Scientist: The target is a bacterial DUF493 domain-containing protein: MEHRPAIDYPCLWLYKVIGCGEEELLAAISEILGETPYTLSHSNTSRSGKYLSLNLEVMVSSEEARNSFFATLREHSAVKMVL

The starting nanobody, numbered sequentially along its chain, is: EVQLVESGGGVVQPGGSLRLSCAASGFTDSIKAMYWYRQAAGIERELIASIFKDGTTKYVDSVKGRFTISRDNSENTMYLQMNSLRAEDTGLYYCTALVAYYSGSSTTYRQYWGQGTLVTVSS

Modelled complex:
Amino acid sequence: MEHRPAIDYPCLWLYKVIGCGEEELLAAISEILGETPYTLSHSNTSRSGKYLSLNLEVMVSSEEARNSFFATLREHSAVKMVL
Amino acid sequence: EVQLVESGGGVVQPGGSLRLSCAASGFTDSIKAMYWYRQAAGIERELIASIFKDGTTKYVDSVKGRFTISRDNSENTMYLQMNSLRAEDTGLYYCTALVAYYSGSSTTYRQYWGQGTLVTVSS
């Protein structure tokens, strides 16, 4: 069986958001998510050199919303990488 | 839990000034950052100013040089001094706080919102 599982929306989606400045990352995420509820966390050992990795969990309503958050996060100047 | 109450909104003429206040109560020692958002009619909320626990501030270009975010010495009240007001500054202004919750291995952040205070700039 070679069928890909369909994603049922809405669902909780995890992004890993990586950048150099904690305050800049927090402000960027607040700006991008606006009123959208989210949970943001990091391991107390997640900093690697100058980089910090934040776990962003958000209820996404559709594939379009999921992809839009990814693209907007990735393009923000405070964000070095999104996984 | 943190509660936020905004005040100081009102009606002013272009070029005028207003000072908004945001009183924070509850578990305020863990506030990592506080923000001001504004929302004009028919538009999504816009983050306009940030102040962090270390005193660092950030502004969007449209308010830079006209608005100043600050905290009092007790750190329970945040202010937004709004000078040289323009018609496009009209909107509902929200105070928010980002609260850090620490565990032994991780930190979790939660954002709290006030109810908003209305600013009208009209000639």

Colleague: All structures and outcomes here are computed predictions, not measurements.

Scientist: The binder's Phe52, in CDR2, rests against target Glu23. What does F52Y do?

Colleague: It is predicted to impair binding. The edit adds only a hydroxyl, but the variant has no reliable placement on the target, so the cause is unclear.

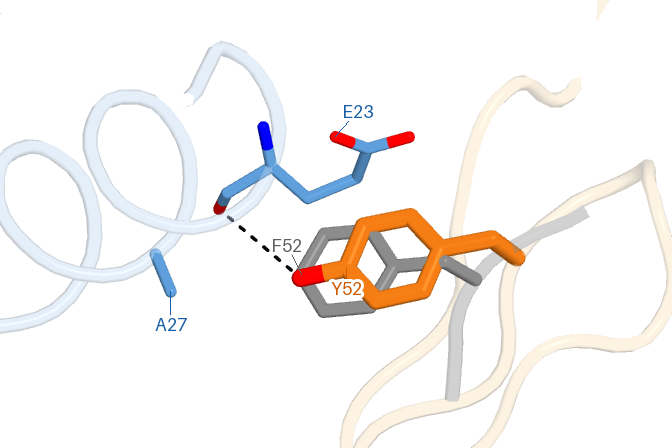
F52Y near target Glu23 and Ala27, with the old side chain gray, the new one orange and target residues blue. Only one of the repeated predictions is pictured each time, with dashes for its possible hydrogen bonds; the text goes by what most predictions agree on, which may be fewer bonds.

Scientist: What about F52S, D54S and Q111L? Phe52 and Asp54 sit by target Glu23, while Gln111 hydrogen-bonds to target Ser30 and Tyr38.

Colleague: Predicted affinity falls, and the pose is uncertain. Losing the ring and the glutamine's bonds may outweigh any relief of repulsion between the two acids.

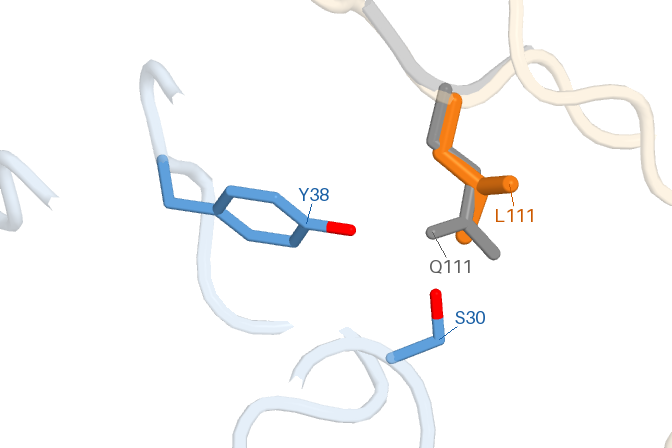
Q111L laid onto the earlier pose, beside target Ser30 and Tyr38.

Scientist: In CDR3, Gly104 and Thr107 hydrogen-bond to target Asn44, and Thr107 pairs backbones with target His42. How do G104H and T107N fare?

Colleague: They are expected to hurt. No dependable complex emerges, but the loop may miss threonine, whose branched shape suits strand pairing.

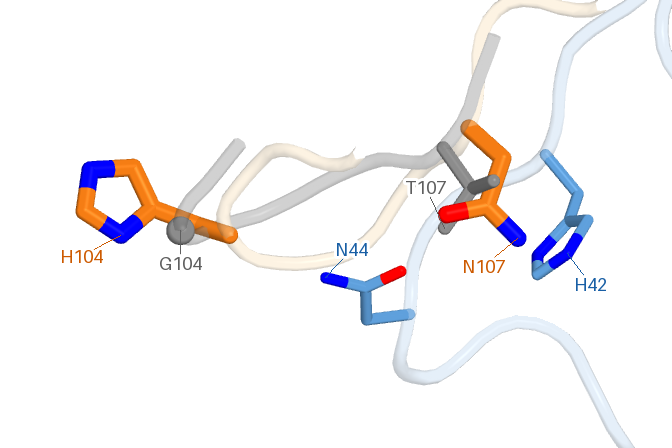
T107N and G104H on the earlier pose, with target His42 and Asn44.

Scientist: And Y35R with S106D? Tyr35, in CDR1, lies against the target helix at Ala27 and Ser30; Ser106 only grazes target residues 42 to 44.

Colleague: This is expected to be a much weaker binder. Its placement is unresolved, though either new charge could be costly to bury.

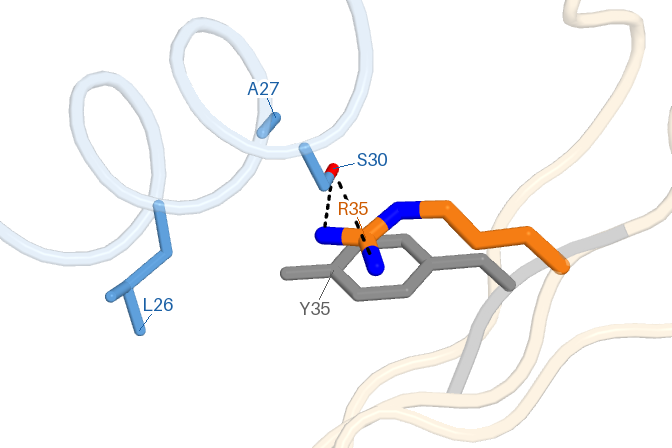
Y35R beside target Leu26, Ala27 and Ser30.

Scientist: Take G104R, T107G and Y109V. Gly104 and Thr107 hold target Asn44. Tyr109 nestles against target Leu26, Leu40 and His42 and hydrogen-bonds to Glu22 and His42.

Colleague: Predicted affinity falls sharply, with no trustworthy pose. Valine probably cannot replace tyrosine's reach and hydroxyl, although the other edits may contribute.

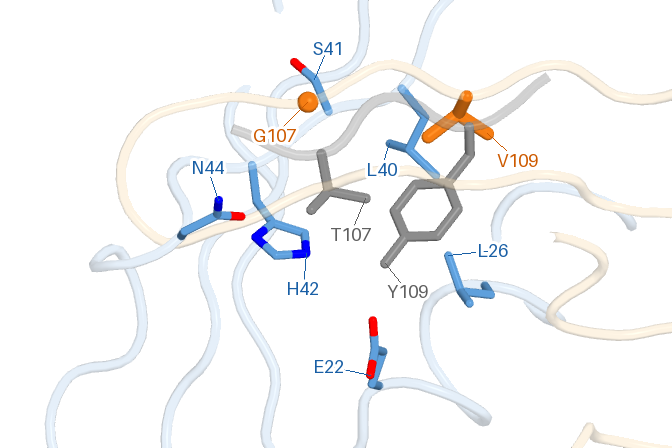
Y109V and T107G on the earlier pose, with target Glu22, Leu26, Leu40, His42 and Asn44.

Scientist: What of T107N with T108H? Thr107 engages target His42 and Asn44, while Thr108 skims target residues 39 to 41.

Colleague: The pair is expected to hurt badly. The geometry is uncertain, but both variants carrying Asn107 lose ground, hinting that threonine fits better.

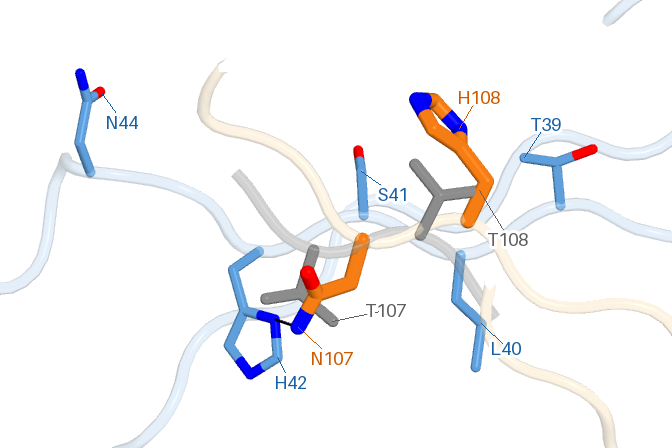
T107N and T108H along target Thr39 to His42 and Asn44.

Scientist: How about S105T, S106I and Y109R? Ser105 pairs backbones with target Asn44, Ser106 makes little contact, and Tyr109 covers target Leu26 and Leu40.

Colleague: They are predicted to impair binding severely. No pose is convincing, though charged arginine seems a poor partner for those leucines.

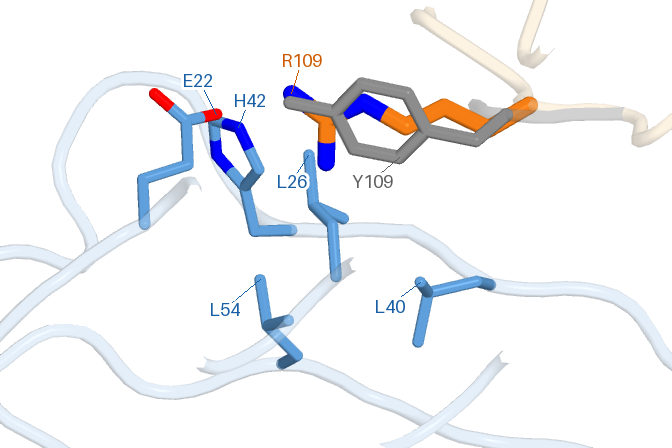
Y109R on the earlier pose, among target Glu22, Leu26, Leu40, His42 and Leu54.

Scientist: Ala33, in CDR1, has no steady contact with the target. What happens with A33L?

Colleague: Predicted affinity rises, and this variant replaces the starting design as the current lead. Leu33 reaches target Leu26 and Ala27. The added hydrophobic burial probably outweighs losses elsewhere, including binder Lys58's salt bridge to target Glu24.

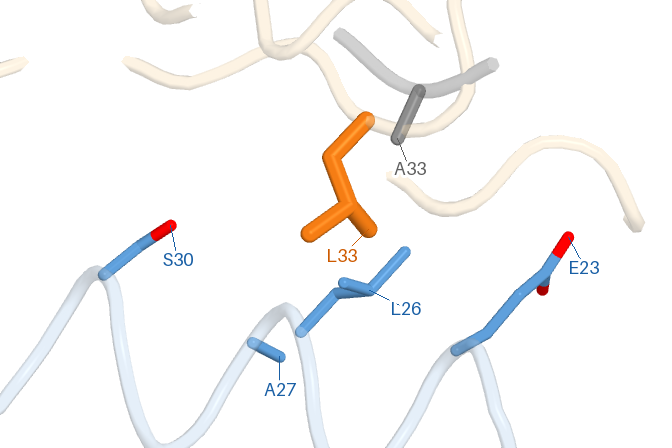
A33L beside target Glu23, Leu26, Ala27 and Ser30.

Scientist: Thr107 and Tyr109 both pair with the target strand and lean on its His42. What do T107H and Y109W do?

Colleague: Predicted affinity drops steeply. The complex is poorly defined; perhaps the larger rings crowd a closely fitted site.

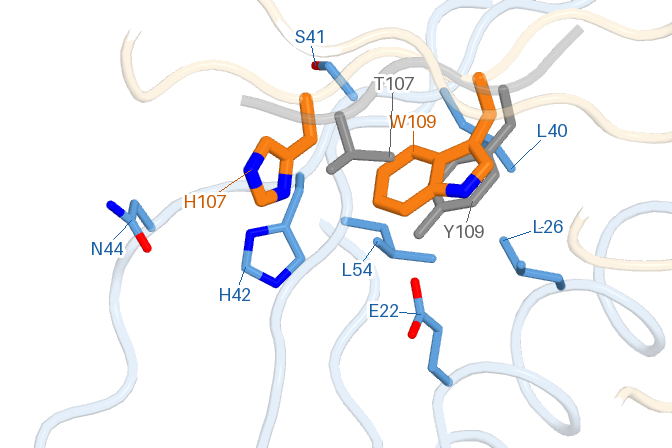
Y109W and T107H with target Glu22, Leu26, Leu40, His42 and Asn44.

Scientist: Consider Y35L, F52G and G104M. Tyr35 now hydrogen-bonds to target Ser30, Phe52 touches target Glu23 and Ala27, and Gly104's backbone bonds to target Asn44.

Colleague: Together they are expected to help, and all three enter the current lead. Leu35 and Gly52 scarcely reach the target, while Met104 keeps the backbone bond. Binder Tyr37 and Ser103 gain hydrogen bonds to target Ser30 and Asn44, respectively. The interface may settle differently, but no single edit can be credited.

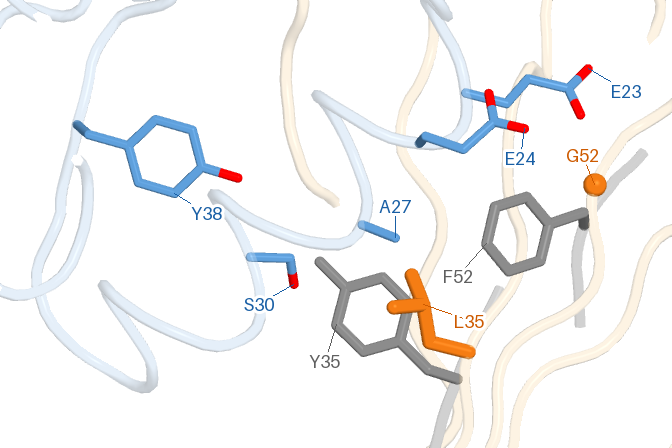
F52G and Y35L near target Glu23, Glu24, Ala27, Ser30 and Tyr38.

Scientist: And T107L with T108S? Thr107 still bonds to target His42 and Asn44; Thr108 brushes target Leu40 and Ser41.

Colleague: That variant is expected to be a far weaker binder. Leu107 keeps the His42 contacts and Ser108 meets Ser41, but binder residues 103, 104, 105 and 107 all lose their bonds to Asn44. Threonine's hydroxyl may organize that whole network.

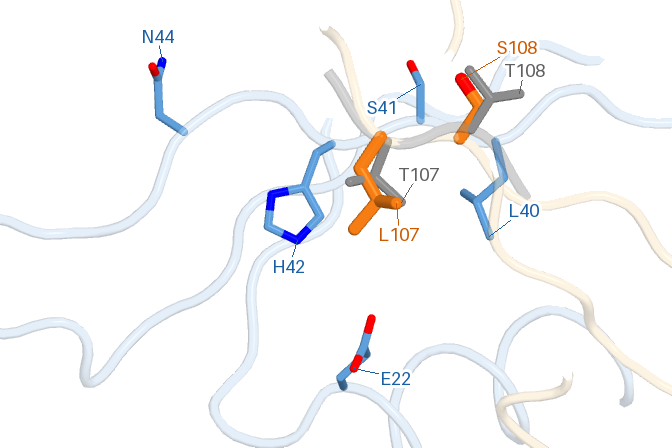
T107L and T108S beside target Leu40, Ser41, His42 and Asn44.

Scientist: Gly52 hardly touches target Glu23, and Lys53 makes a backbone hydrogen bond to it. What about G52Y and K53R?

Colleague: They are predicted to improve binding and join the current lead. Tyr52 lies against target Glu23 and Glu24, Arg53 makes little contact, and binder Asp54 is no longer close to Glu23. Added packing and less repulsion could explain it. Unlike in F52Y, tyrosine here replaces glycine, among different neighbors.

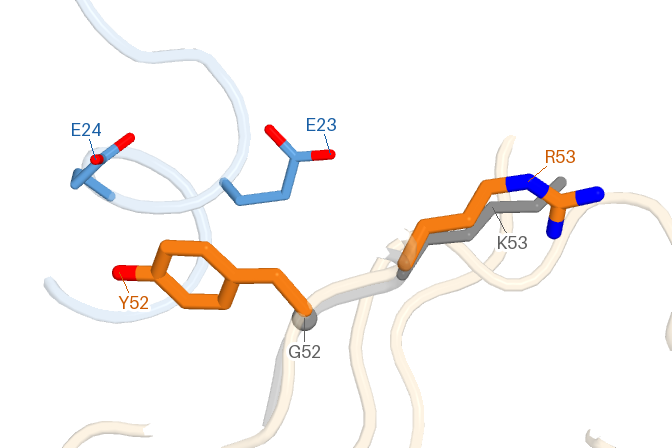
G52Y and K53R beside target Glu23 and Glu24.

Scientist: Leu35 now touches target Ala27, and Gln111 bonds to target Ser30 and Tyr38. How do L35Y and Q111G fare?

Colleague: They are expected to hurt greatly, and the pose becomes unreliable. Glycine cannot supply glutamine's side-chain bonds and may loosen CDR3.

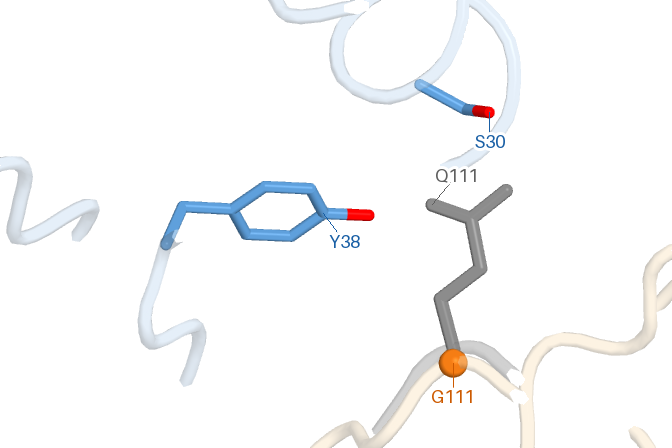
Q111G on the earlier pose, with target Ser30 and Tyr38.

Scientist: And L35Y alone, replacing that leucine against target Ala27?

Colleague: Predicted affinity falls, though less steeply, suggesting Q111G carries its own cost. Tyr35 bonds to target Ser30, while binder Tyr37 loses bonds to Ser30 and the backbone of target Glu31. The two tyrosines may compete.

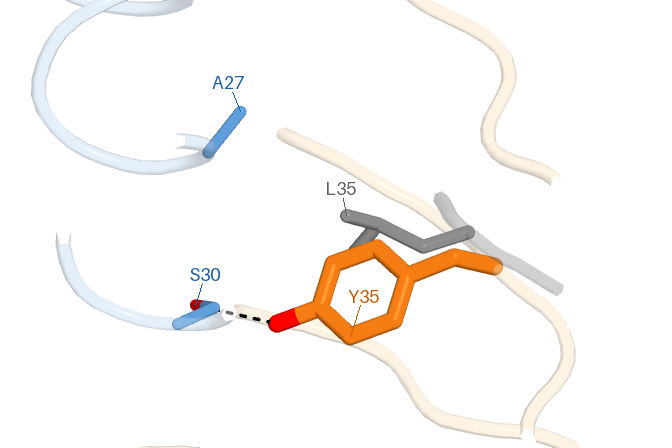
L35Y beside target Ala27 and Ser30.

Scientist: What about L33F, Y52S and R53K? Leu33 covers target Leu26 and Ala27, Tyr52 meets target Glu23 and Glu24, and Arg53 grazes Glu23.

Colleague: They are predicted to impair binding heavily. Phe33 trades Ala27 for Glu23, Ser52 barely reaches the target, and Lys53 has no steady contact. Binder Asp54 again approaches Glu23, so lost packing and renewed repulsion are plausible causes.

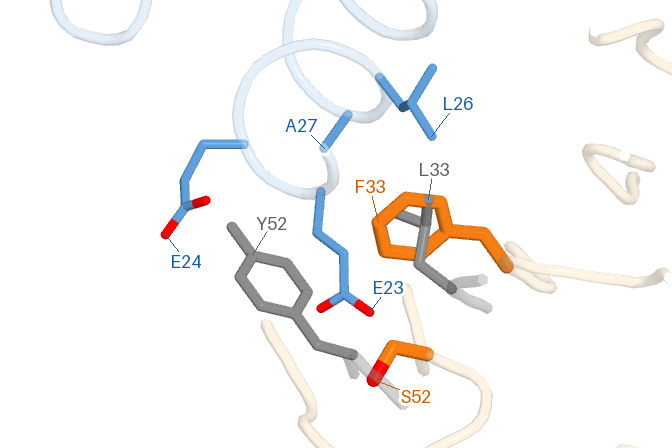
L33F and Y52S near target Glu23, Glu24, Leu26 and Ala27.

Scientist: And L33W, S103R and S106D? Leu33 sits on the target helix, Ser103's backbone bonds to target Asn44, and Ser106 skims the target nearby.

Colleague: Predicted affinity falls a long way, with no credible pose. Tryptophan may be too bulky where leucine fits, but the new charges could also matter.

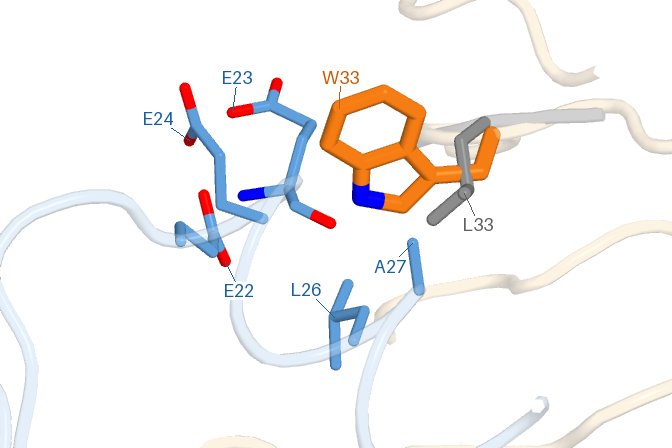
L33W on the earlier pose, with target Glu22, Glu23, Glu24, Leu26 and Ala27.

Scientist: What does L35Y do alongside D54S? Leu35 touches target Ala27, and Asp54 has no steady contact.

Colleague: This is expected to be a stronger binder and becomes the current lead. Ser54 hydrogen-bonds to target Glu23, Tyr35 to target Ser30 and Glu31, and Tyr52 to Glu31, while binder Tyr37 loses its bonds. Since L35Y alone is predicted to hurt the same lead, D54S makes the difference here, probably by offering Glu23 a hydrogen-bond donor in place of a like charge.

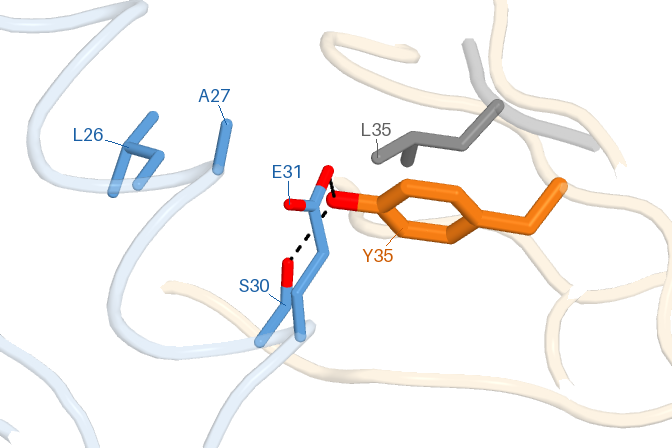
L35Y beside target Leu26, Ala27, Ser30 and Glu31.

Scientist: Which design ranks highest overall?

Colleague: That one, carrying A33L, F52Y, K53R, D54S and G104M relative to the start. Its interface is confidently modelled, and its predicted affinity is far higher. Its sequence is: EVQLVESGGGVVQPGGSLRLSCAASGFTDSIKLMYWYRQAAGIERELIASIYRSGTTKYVDSVKGRFTISRDNSENTMYLQMNSLRAEDTGLYYCTALVAYYSMSSTTYRQYWGQGTLVTVSS

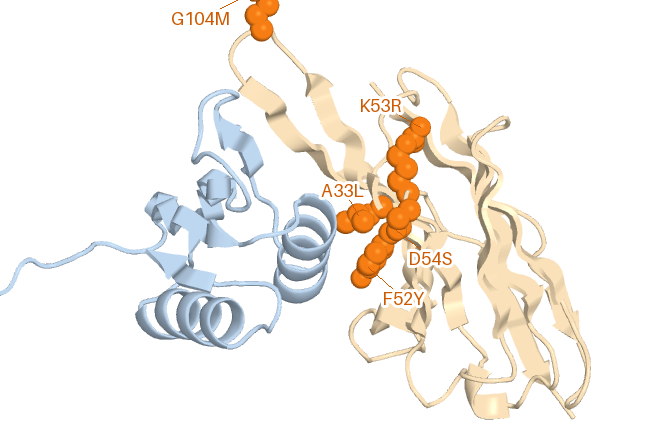
The final complex, with the target pale blue, the binder pale orange and side chains that differ from the start as orange spheres.

Scientist: So what does this target want from a binder?

Colleague: The predictions favor a CDR3 that pairs backbones with the target from Leu40 to Asn44. They favor keeping Thr107 for its hydroxyl, Tyr109 for its aromatic packing and hydrogen bonds, and Gln111 for its bond to target Tyr38. Every variant altering those three fares worse, though always with accompanying edits.

Along the target helix, they favor a medium-sized hydrophobic residue, leucine, at binder position 33, and hydrogen-bond donors facing target Glu23, Ser30 and Glu31: Ser54, Tyr35 and Tyr52. The value of both tyrosines depends on their neighbors. Binder Lys32 and Arg45, never varied, form salt bridges with target Glu22 and Glu35.

They argue against large rings at binder position 33, an acid at 54 alongside Tyr35, and edits that break CDR3's bonds to target Asn44.